# Tuning a nanobody against a response regulator

The target is a response regulator from Actinomycetota, possibly a single domain of the protein. Its site spans helices, a strand and neighboring loops, mixing hydrophobic and charged side chains.

Target sequence: MNVLVADDDEDIRFVVSALLSRRGWSVTTTTSGEETIATLREASFDVLVLDQNMPPGSGLEVADDLRGRGDQTPIVLFTGFSATLDRARTESAGVVVMEKTDVTSLADEVAALGGV

Starting nanobody: EVQLQASGGGLVQAGGSLRLSCAASGRDAVTQTMAWFRQAPGKEREFVTAIKMYRGSTSYTDSVKGRFTISRDNAKNTVYLEMNSLKPEDTAVYYCATRLNLLGGLSRRPEDYDYWGQGTQVTVSS

Structure prediction before any mutation:
């Protein structure tokens, strides 16, 4: 399984990459919304794990770009700011929202979304 | 799912040294922040030191600064505590811990840590 992890925090990229790689999955990392959009134009992934605040750009902007192109790749919006998210926007973008305050369920959710 | 195994304790004379290790295991082990706490007989569990596994930044309680050194090996998902110039006051069960909150810092509060090892006894004789 190939997973994209986008987050502007080096510590979070490290931990999430280690967590997912222990499942035997290939992990690609990006550091911003703009980098992620550019990467997704050149490569496909089974599941995306996106931070919301990763300037330049955001996780929901990446999701909107994909959905606007008809791309239905499963997305986990992995954030510490879920209380401030607009539910209508997250529902219309078709993302699963998960909290950075409890990382232990992330790998299981990625597995379920990727069909494994 | 996260299991922490602390080892390396023992009996040592004052002025001596010990090296503790704590390995995290399990498919989904989280190792961003790992810490050592200790509990002496009749006392509450107290903070000793913590480390960020990726960047290596550390925090120490004042009584161990200059004598104890925390380090990590990310490939083994393990932290170490080098304890030098040991004193009878260092006698305690030493516990390692990790926290689930990826946004958290090097907390000194036991209630901020989610997984705990069973502990290893350190006894320093005078």
């Amino acid at each position: 399984m190939n997973v994209l992890v986008a987050d502007d925090d080096e510590d979070i990229r490290f931990v999430v990459s280690a967590l997912l790689s222990r499942r035997g999955w290939s992990v690609t990392t990006t550091t911003s919304g703009e980098e992620t959009i550019a990467t997704l134009r050149e490569a496909s992934f089974d599941v995306l794990v996106l931070d919301q605040n990763m300037p330049p750009g955001s996780g929901l902007e990446v999701a909107d770009d994909l959905r606007g192109r008809g791309d239905q790749t499963p997305i986990v919006l992995f954030t510490g700011f879920s209380a401030t998210l607009d539910r209508a926007r997250t529902e219309s973008a078709g993302v699963v929202v998960m909290e950075k305050t409890d990382v232990t369920s992330l790998a299981d959710e990625v597995a379920a979304l990727g069909g494994v | 799912e996260v299991q922490l195994q602390a080892s390396g304790g023992g009996l040592v004379q004052a002025g001596g040294s010990l090296r503790l290790s704590c390995a995290a295991s399990g498919r989904d082990a989280v190792t961003q922040t790992m810490a050592w706490f200790r509990q002496a007989p009749g006392k509450e569990r107290e903070f000793v030191t913590a480390i960020k596994m990726y960047r290596g930044s550390t925090s120490y309680t004042d009584s161990v600064k200059g004598r104890f050194t925390i380090s990590r090996d990310n490939a083994k998902n393990t932290v170490y505590l080098e304890m030098n110039s040991l004193k009878p006051e260092d006698t305690a069960v030493y516990y390692c811990a990790t926290r689930l909150n990826l946004l958290g810092g090097l907390s000194r509060r036991p209630e901020d840590y989610d997984y705990w090892g069973q502990g290893t006894q350190v006894t320093v004789s005078s």

Numbering runs sequentially along each chain, without an antibody scheme. Of the nanobody's binding loops, CDR1 meets target Val15, Leu19, Arg22 and Arg23; CDR2 meets target Glu10, Asp11 and Phe14; and CDR3 reaches target Ile12, Phe78 and the stretch from Lys100 to Thr104.

All structures and outcomes here are computed rather than measured, and could be mistaken. Each variant is built on and compared with the incumbent, the best design so far. Swaps always refer to the binder.

## Variant 1

The swaps are glycine 26 to serine, tyrosine 54 to lysine, leucine 100 to methionine and tyrosine 115 to histidine. This variant is predicted to perform worse than the incumbent.

In the starting design, which stays, Gly26 makes a backbone hydrogen bond to target Arg22, and Tyr54 rests against target Glu10, Asp11 and Phe14. Lysine might seem suited to those acids, but the variant has no reliable pose to inspect.

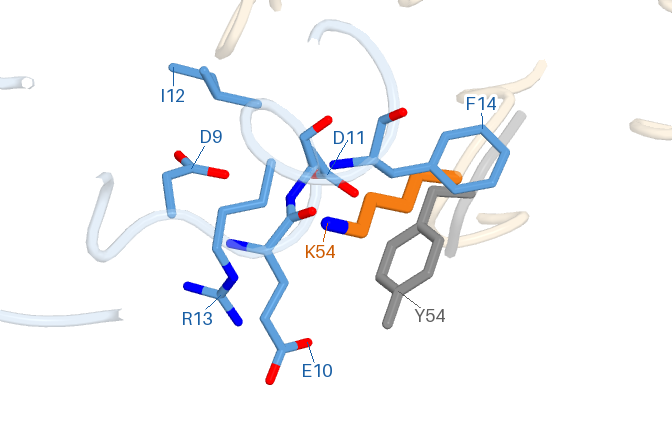
Tyrosine 54 (gray) to lysine (orange), overlaid on the incumbent's pose, with target Glu10, Asp11 and Phe14 (blue). Dashes in these pictures mark polar contacts in a single prediction; the text counts only contacts that most of the models share.

## Variant 2

For arginine 27 to lysine and leucine 100 to lysine, predicted binding is sharply up.

Binder Lys100 keeps leucine's contacts with target Asp102 and Thr104, adding a salt bridge to Asp102 and a backbone hydrogen bond with target Val103. Lysine plausibly fits because its carbon chain packs while its charged tip pairs with the acid. Binder Lys27 stops packing against target Arg23 but bridges to Asp108, so either swap could contribute. Both carry forward.

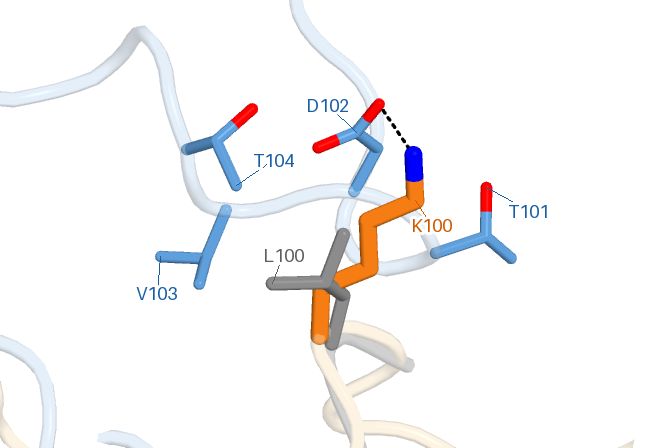
Leucine 100 to lysine, with target Asp102, Val103 and Thr104.

## Variant 3

Relative to the incumbent, lysine 27 to arginine, glutamine 32 to asparagine, tyrosine 54 to leucine and threonine 58 to alanine strengthen the modelled association.

Binder Arg27 keeps the bridge to target Asp108, lies against Arg23 again and adds a backbone hydrogen bond to Arg22. Binder Asn32 and Leu54 keep their predecessors' partners, while Ala58 has no steady contact. Target Asp11 trades its salt bridge with binder Arg55 for one with Lys52, perhaps because the smaller leucine lets CDR2 resettle. All four swaps are kept.

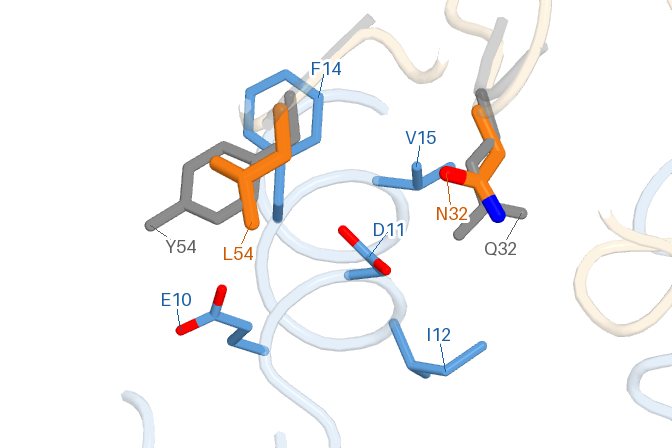
Tyrosine 54 to leucine and glutamine 32 to asparagine, with target Glu10, Asp11, Phe14 and Val15.

## Variant 4

With leucine 54 to tyrosine and lysine 100 to leucine, engagement with the target is expected to fade markedly.

Binder Leu100 touches only target Thr104, giving up the Asp102 bridge and Val103 hydrogen bond. Binder Tyr54 keeps the same neighbors, but Lys52 loses target Asp11. Together with variant 2, this suggests that lysine matters at position 100, though neither isolates it. The incumbent stays.

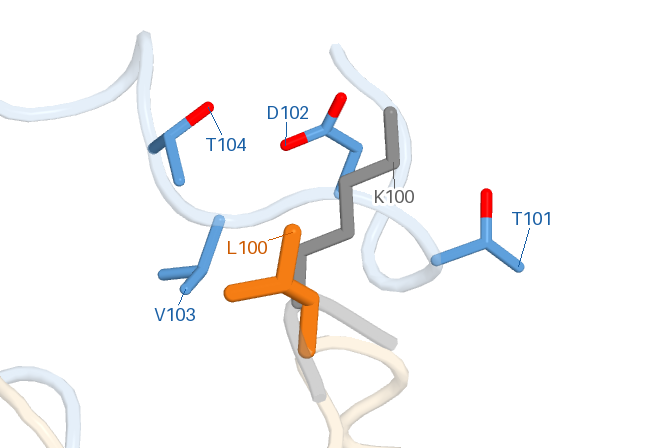
Lysine 100 to leucine, with target Asp102, Val103 and Thr104.

## Variant 5

Glycine 26 to glutamate with threonine 31 to tyrosine gives a large predicted loss in affinity.

No dependable pose emerges. Glycine allows backbone shapes that other residues resist, which may support its bond to target Arg22. Binder Thr31 only grazes target Phe14 and Val15, and a bulky ring may not fit the loop there.

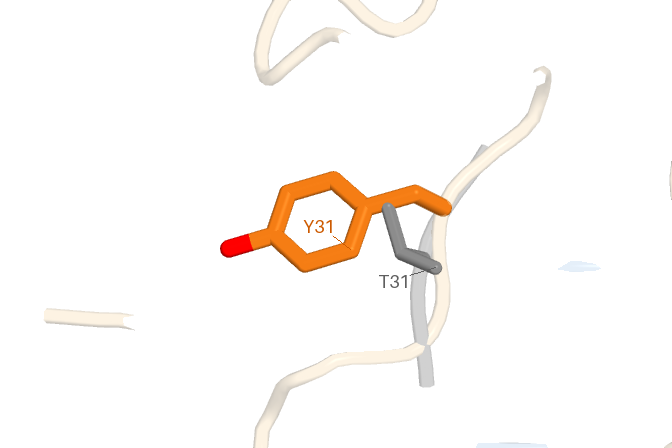
Threonine 31 to tyrosine, with no target residue near enough to draw.

## Variant 6

The variant carrying glycine 26 to proline and valine 30 to threonine is predicted to perform far worse than the incumbent.

Binder Val30 nestles among target Val15, Ala18, Leu19 and Arg22. Threonine would bring a hydroxyl into this largely nonpolar patch, while proline would restrict the backbone. Without a trustworthy pose, both remain suspects.

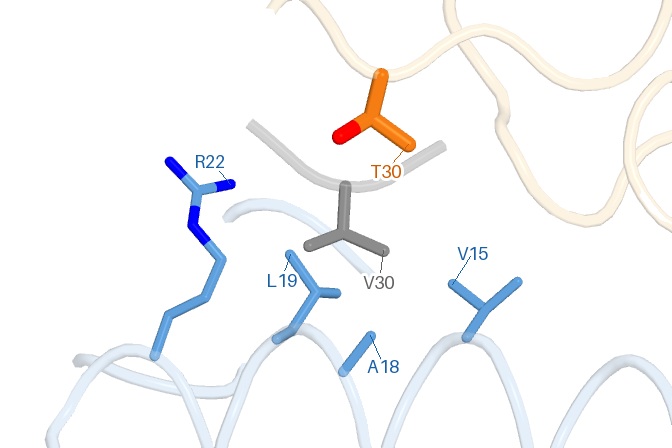
Valine 30 to threonine, with target Val15, Ala18, Leu19 and Arg22.

## Variant 7

For valine 30 to threonine and tyrosine 115 to lysine, computed binding is steeply down.

The incumbent's Tyr115 leans on target Thr104; the variant's placement is uncertain. A second loss with Thr30, now with Gly26 intact, suggests that matching valine's shape is not enough, although Lys115 may share the blame.

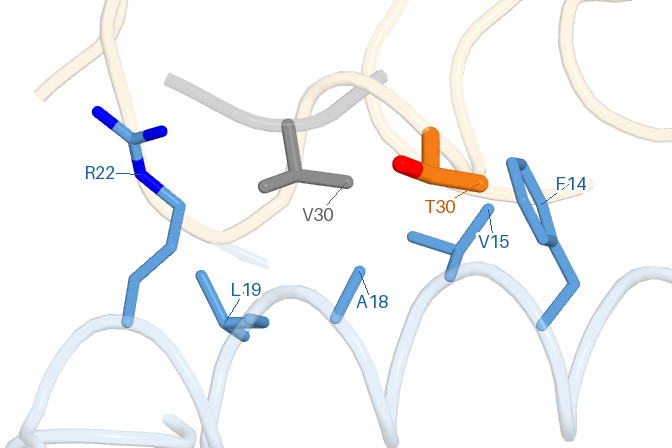
Valine 30 to threonine, overlaid on the incumbent's pose, with target Val15, Ala18, Leu19 and Arg22.

## Variant 8

Relative to the incumbent, serine 57 to aspartate and arginine 109 to proline greatly strengthen the predicted association.

Neither position steadily touches the target before or after, so contacts do not explain the gain. Proline might stiffen CDR3, or the more negative charge might help, but these are guesses. This variant becomes the incumbent.

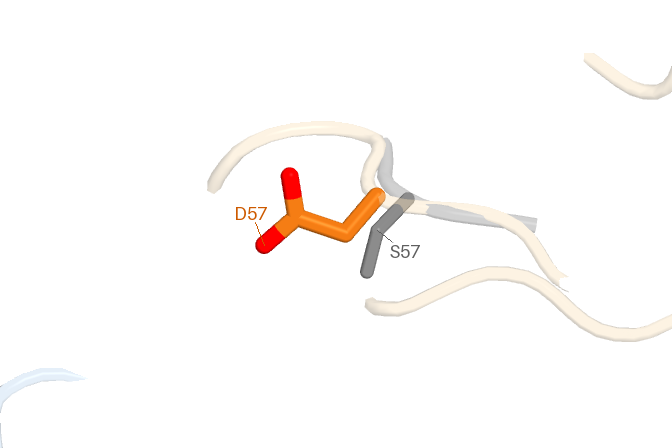
Serine 57 to aspartate, with no target residue near enough to draw.

## Variant 9

With asparagine 32 to phenylalanine, threonine 33 to serine, lysine 52 to asparagine and lysine 100 to leucine, modelled engagement fades severely.

The variant cannot be placed reliably. Removing both lysines eliminates the charges that pair with target Asp11 and Asp102, a likely cost. Phenylalanine may also crowd target Val15.

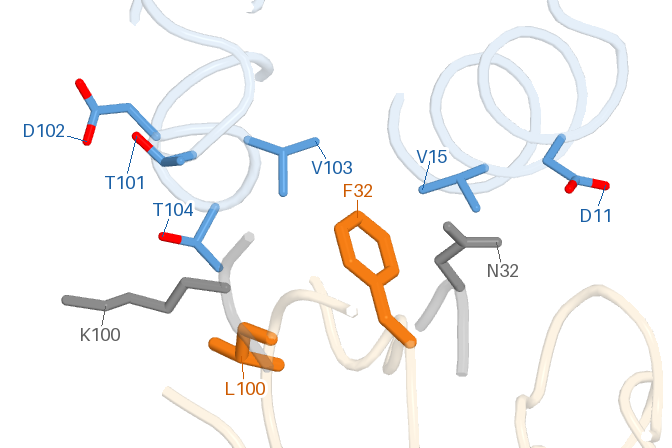
Lysine 100 to leucine and asparagine 32 to phenylalanine, with target Asp11, Val15, Asp102 and Thr104.

## Variant 10

Arginine 27 to asparagine, aspartate 28 to leucine, leucine 54 to valine and asparagine 101 to tyrosine bring a large loss in computed affinity.

The pose is unresolved, but leucine cannot replace binder Asp28's salt bridge to target Arg23. Binder Asn101 pairs backbone to backbone with target Thr101, an arrangement that tyrosine's bulk could disturb.

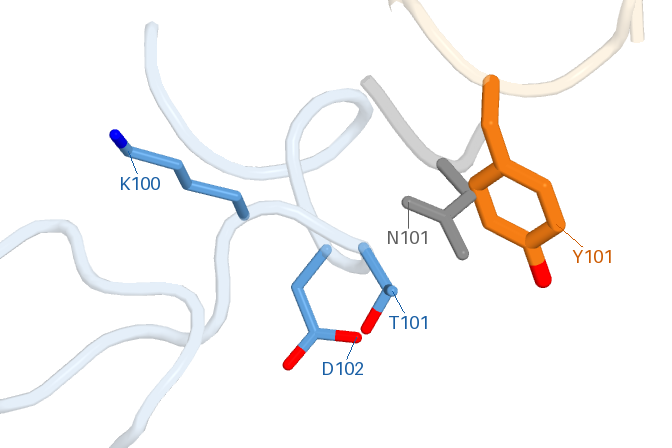
Asparagine 101 to tyrosine, with target Lys100, Thr101 and Asp102.

## Variant 11

The swaps are glycine 26 to alanine, arginine 27 to leucine, asparagine 32 to leucine and leucine 103 to alanine. Predicted performance falls far below the incumbent's.

The original residues touch target Arg22, Arg23, Val15 and Lys100, respectively. Leucine beside target Val15 looks chemically reasonable, but with four swaps and no credible pose, its effect cannot be separated.

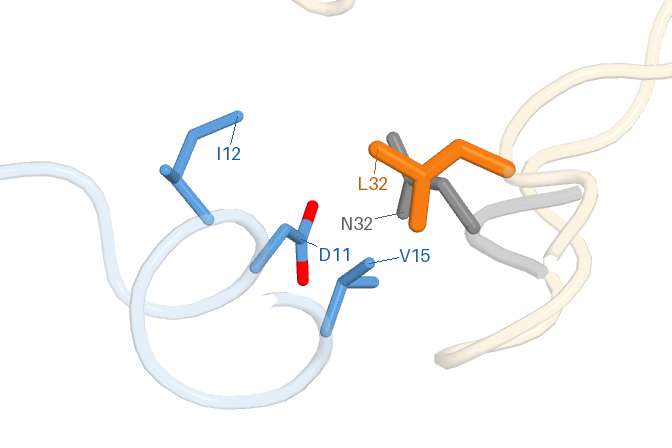
Asparagine 32 to leucine, with target Asp11, Ile12 and Val15.

## Variant 12

For asparagine 32 to arginine, leucine 54 to glycine, leucine 103 to phenylalanine and tyrosine 115 to phenylalanine, predicted binding is sharply down.

Binder Arg32 gains salt bridges to target Asp9 and Asp11, Phe103 reaches target Gly80, and Phe115 settles against target Thr104. However, binder Gly54 gives up leucine's packing against target Glu10 and Phe14, and binder Leu102 loses target Val15. Lost packing may outweigh the new bridges, whose charges must shed water to pair.

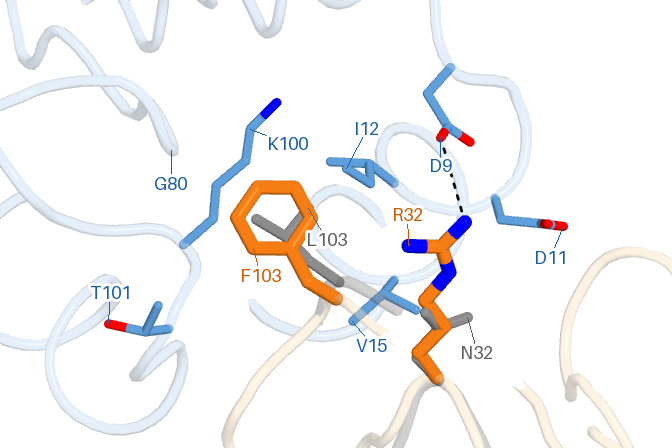
Asparagine 32 to arginine and leucine 103 to phenylalanine, with target Asp9, Asp11, Val15, Gly80 and Lys100.

## Variant 13

Relative to the incumbent, glycine 26 to glutamate and tyrosine 115 to glutamine greatly weaken the modelled association.

No convincing pose results. The incumbent's Tyr115 only brushes target Thor104, so suspicion leans toward position 26. Glutamate could in principle pair with target Arg22, but glycine's small size or flexibility may matter more.

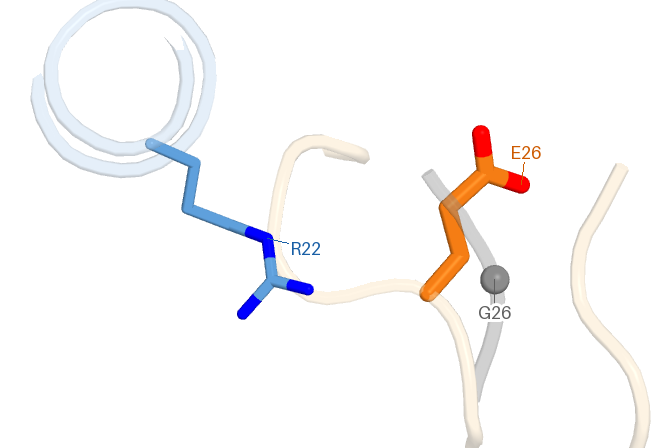
Glycine 26 to glutamate, overlaid on the incumbent's pose, with target Arg22.

## Variant 14

With arginine 27 to glycine, asparagine 32 to tyrosine, asparagine 101 to lysine and leucine 102 to isoleucine, expected engagement drops steeply.

Binder Leu102 sits among target Ile12, Val15, Phe78 and Val103, its backbone bonded to that of target Lys100. Isoleucine branches nearer the backbone and may fit poorly, though the other swaps and an uncertain pose leave this open.

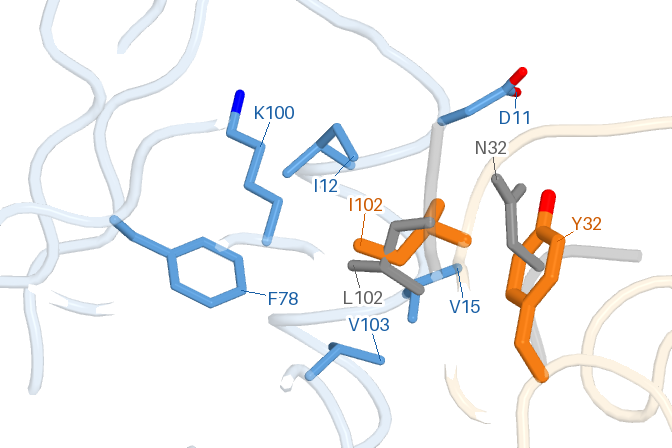
Leucine 102 to isoleucine and asparagine 32 to tyrosine, with target Ile12, Val15, Phe78 and Val103.

## Variant 15

Arginine 27 to asparagine with leucine 102 to glutamine yields a large predicted loss in affinity.

There is no reliable pose, but glutamine would put a polar amide into leucine's hydrophobic pocket, probably at a cost. Shortening binder Arg27 may also sacrifice its contact with target Arg23.

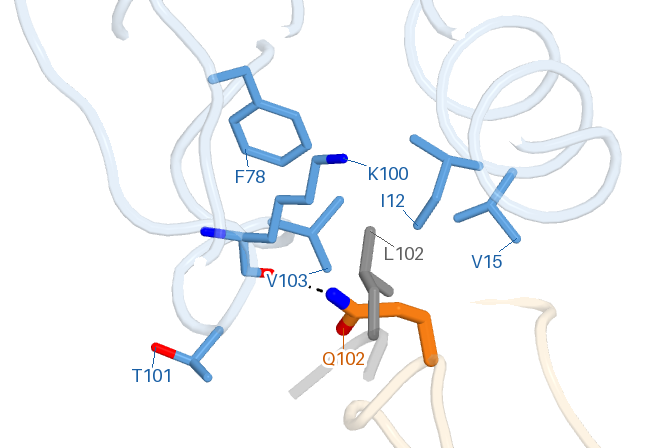
Leucine 102 to glutamine, with target Ile12, Val15, Phe78 and Val103.

## What this target wants

The best design is variant 8, predicted to bind far better than the start. It differs by Asn32, Leu54, Asp57, Ala58, Lys100 and Pro109.

Final sequence: EVQLQASGGGLVQAGGSLRLSCAASGRDAVTNTMAWFRQAPGKEREFVTAIKMLRGDASYTDSVKGRFTISRDNAKNTVYLEMNSLKPEDTAVYYCATRKNLLGGLSRPPEDYDYWGQGTQVTVSS

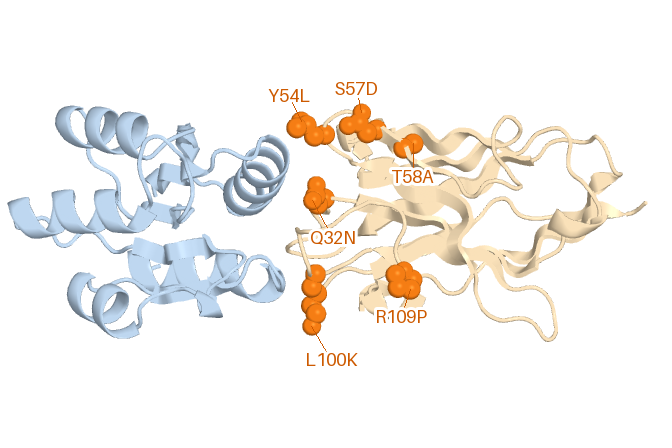
The final complex, with the target pale blue, the binder pale orange and side chains changed from the start as orange spheres.

The predictions favor hydrophobic binder residues at three places: Val30 against target Val15, Ala18 and Leu19; Leu54 against target Phe14; and Leu102 among target Ile12, Val15, Phe78 and Val103. Around these they favor complementary charges, with binder Asp28, Lys52, Arg55 and Lys100 facing target Arg23, Asp11, Glu10 and Asp102, respectively. They also favor keeping binder Gly26, the backbone hydrogen bonds of CDR3, and the unexplained pair Asp57 and Pro109.

They disfavor variants that replace Gly26, make position 30 or 102 polar, strip the side chain from 54, put bulky residues at 32 or remove the charge at 100. Because every variant combines swaps, each of these preferences remains an inference.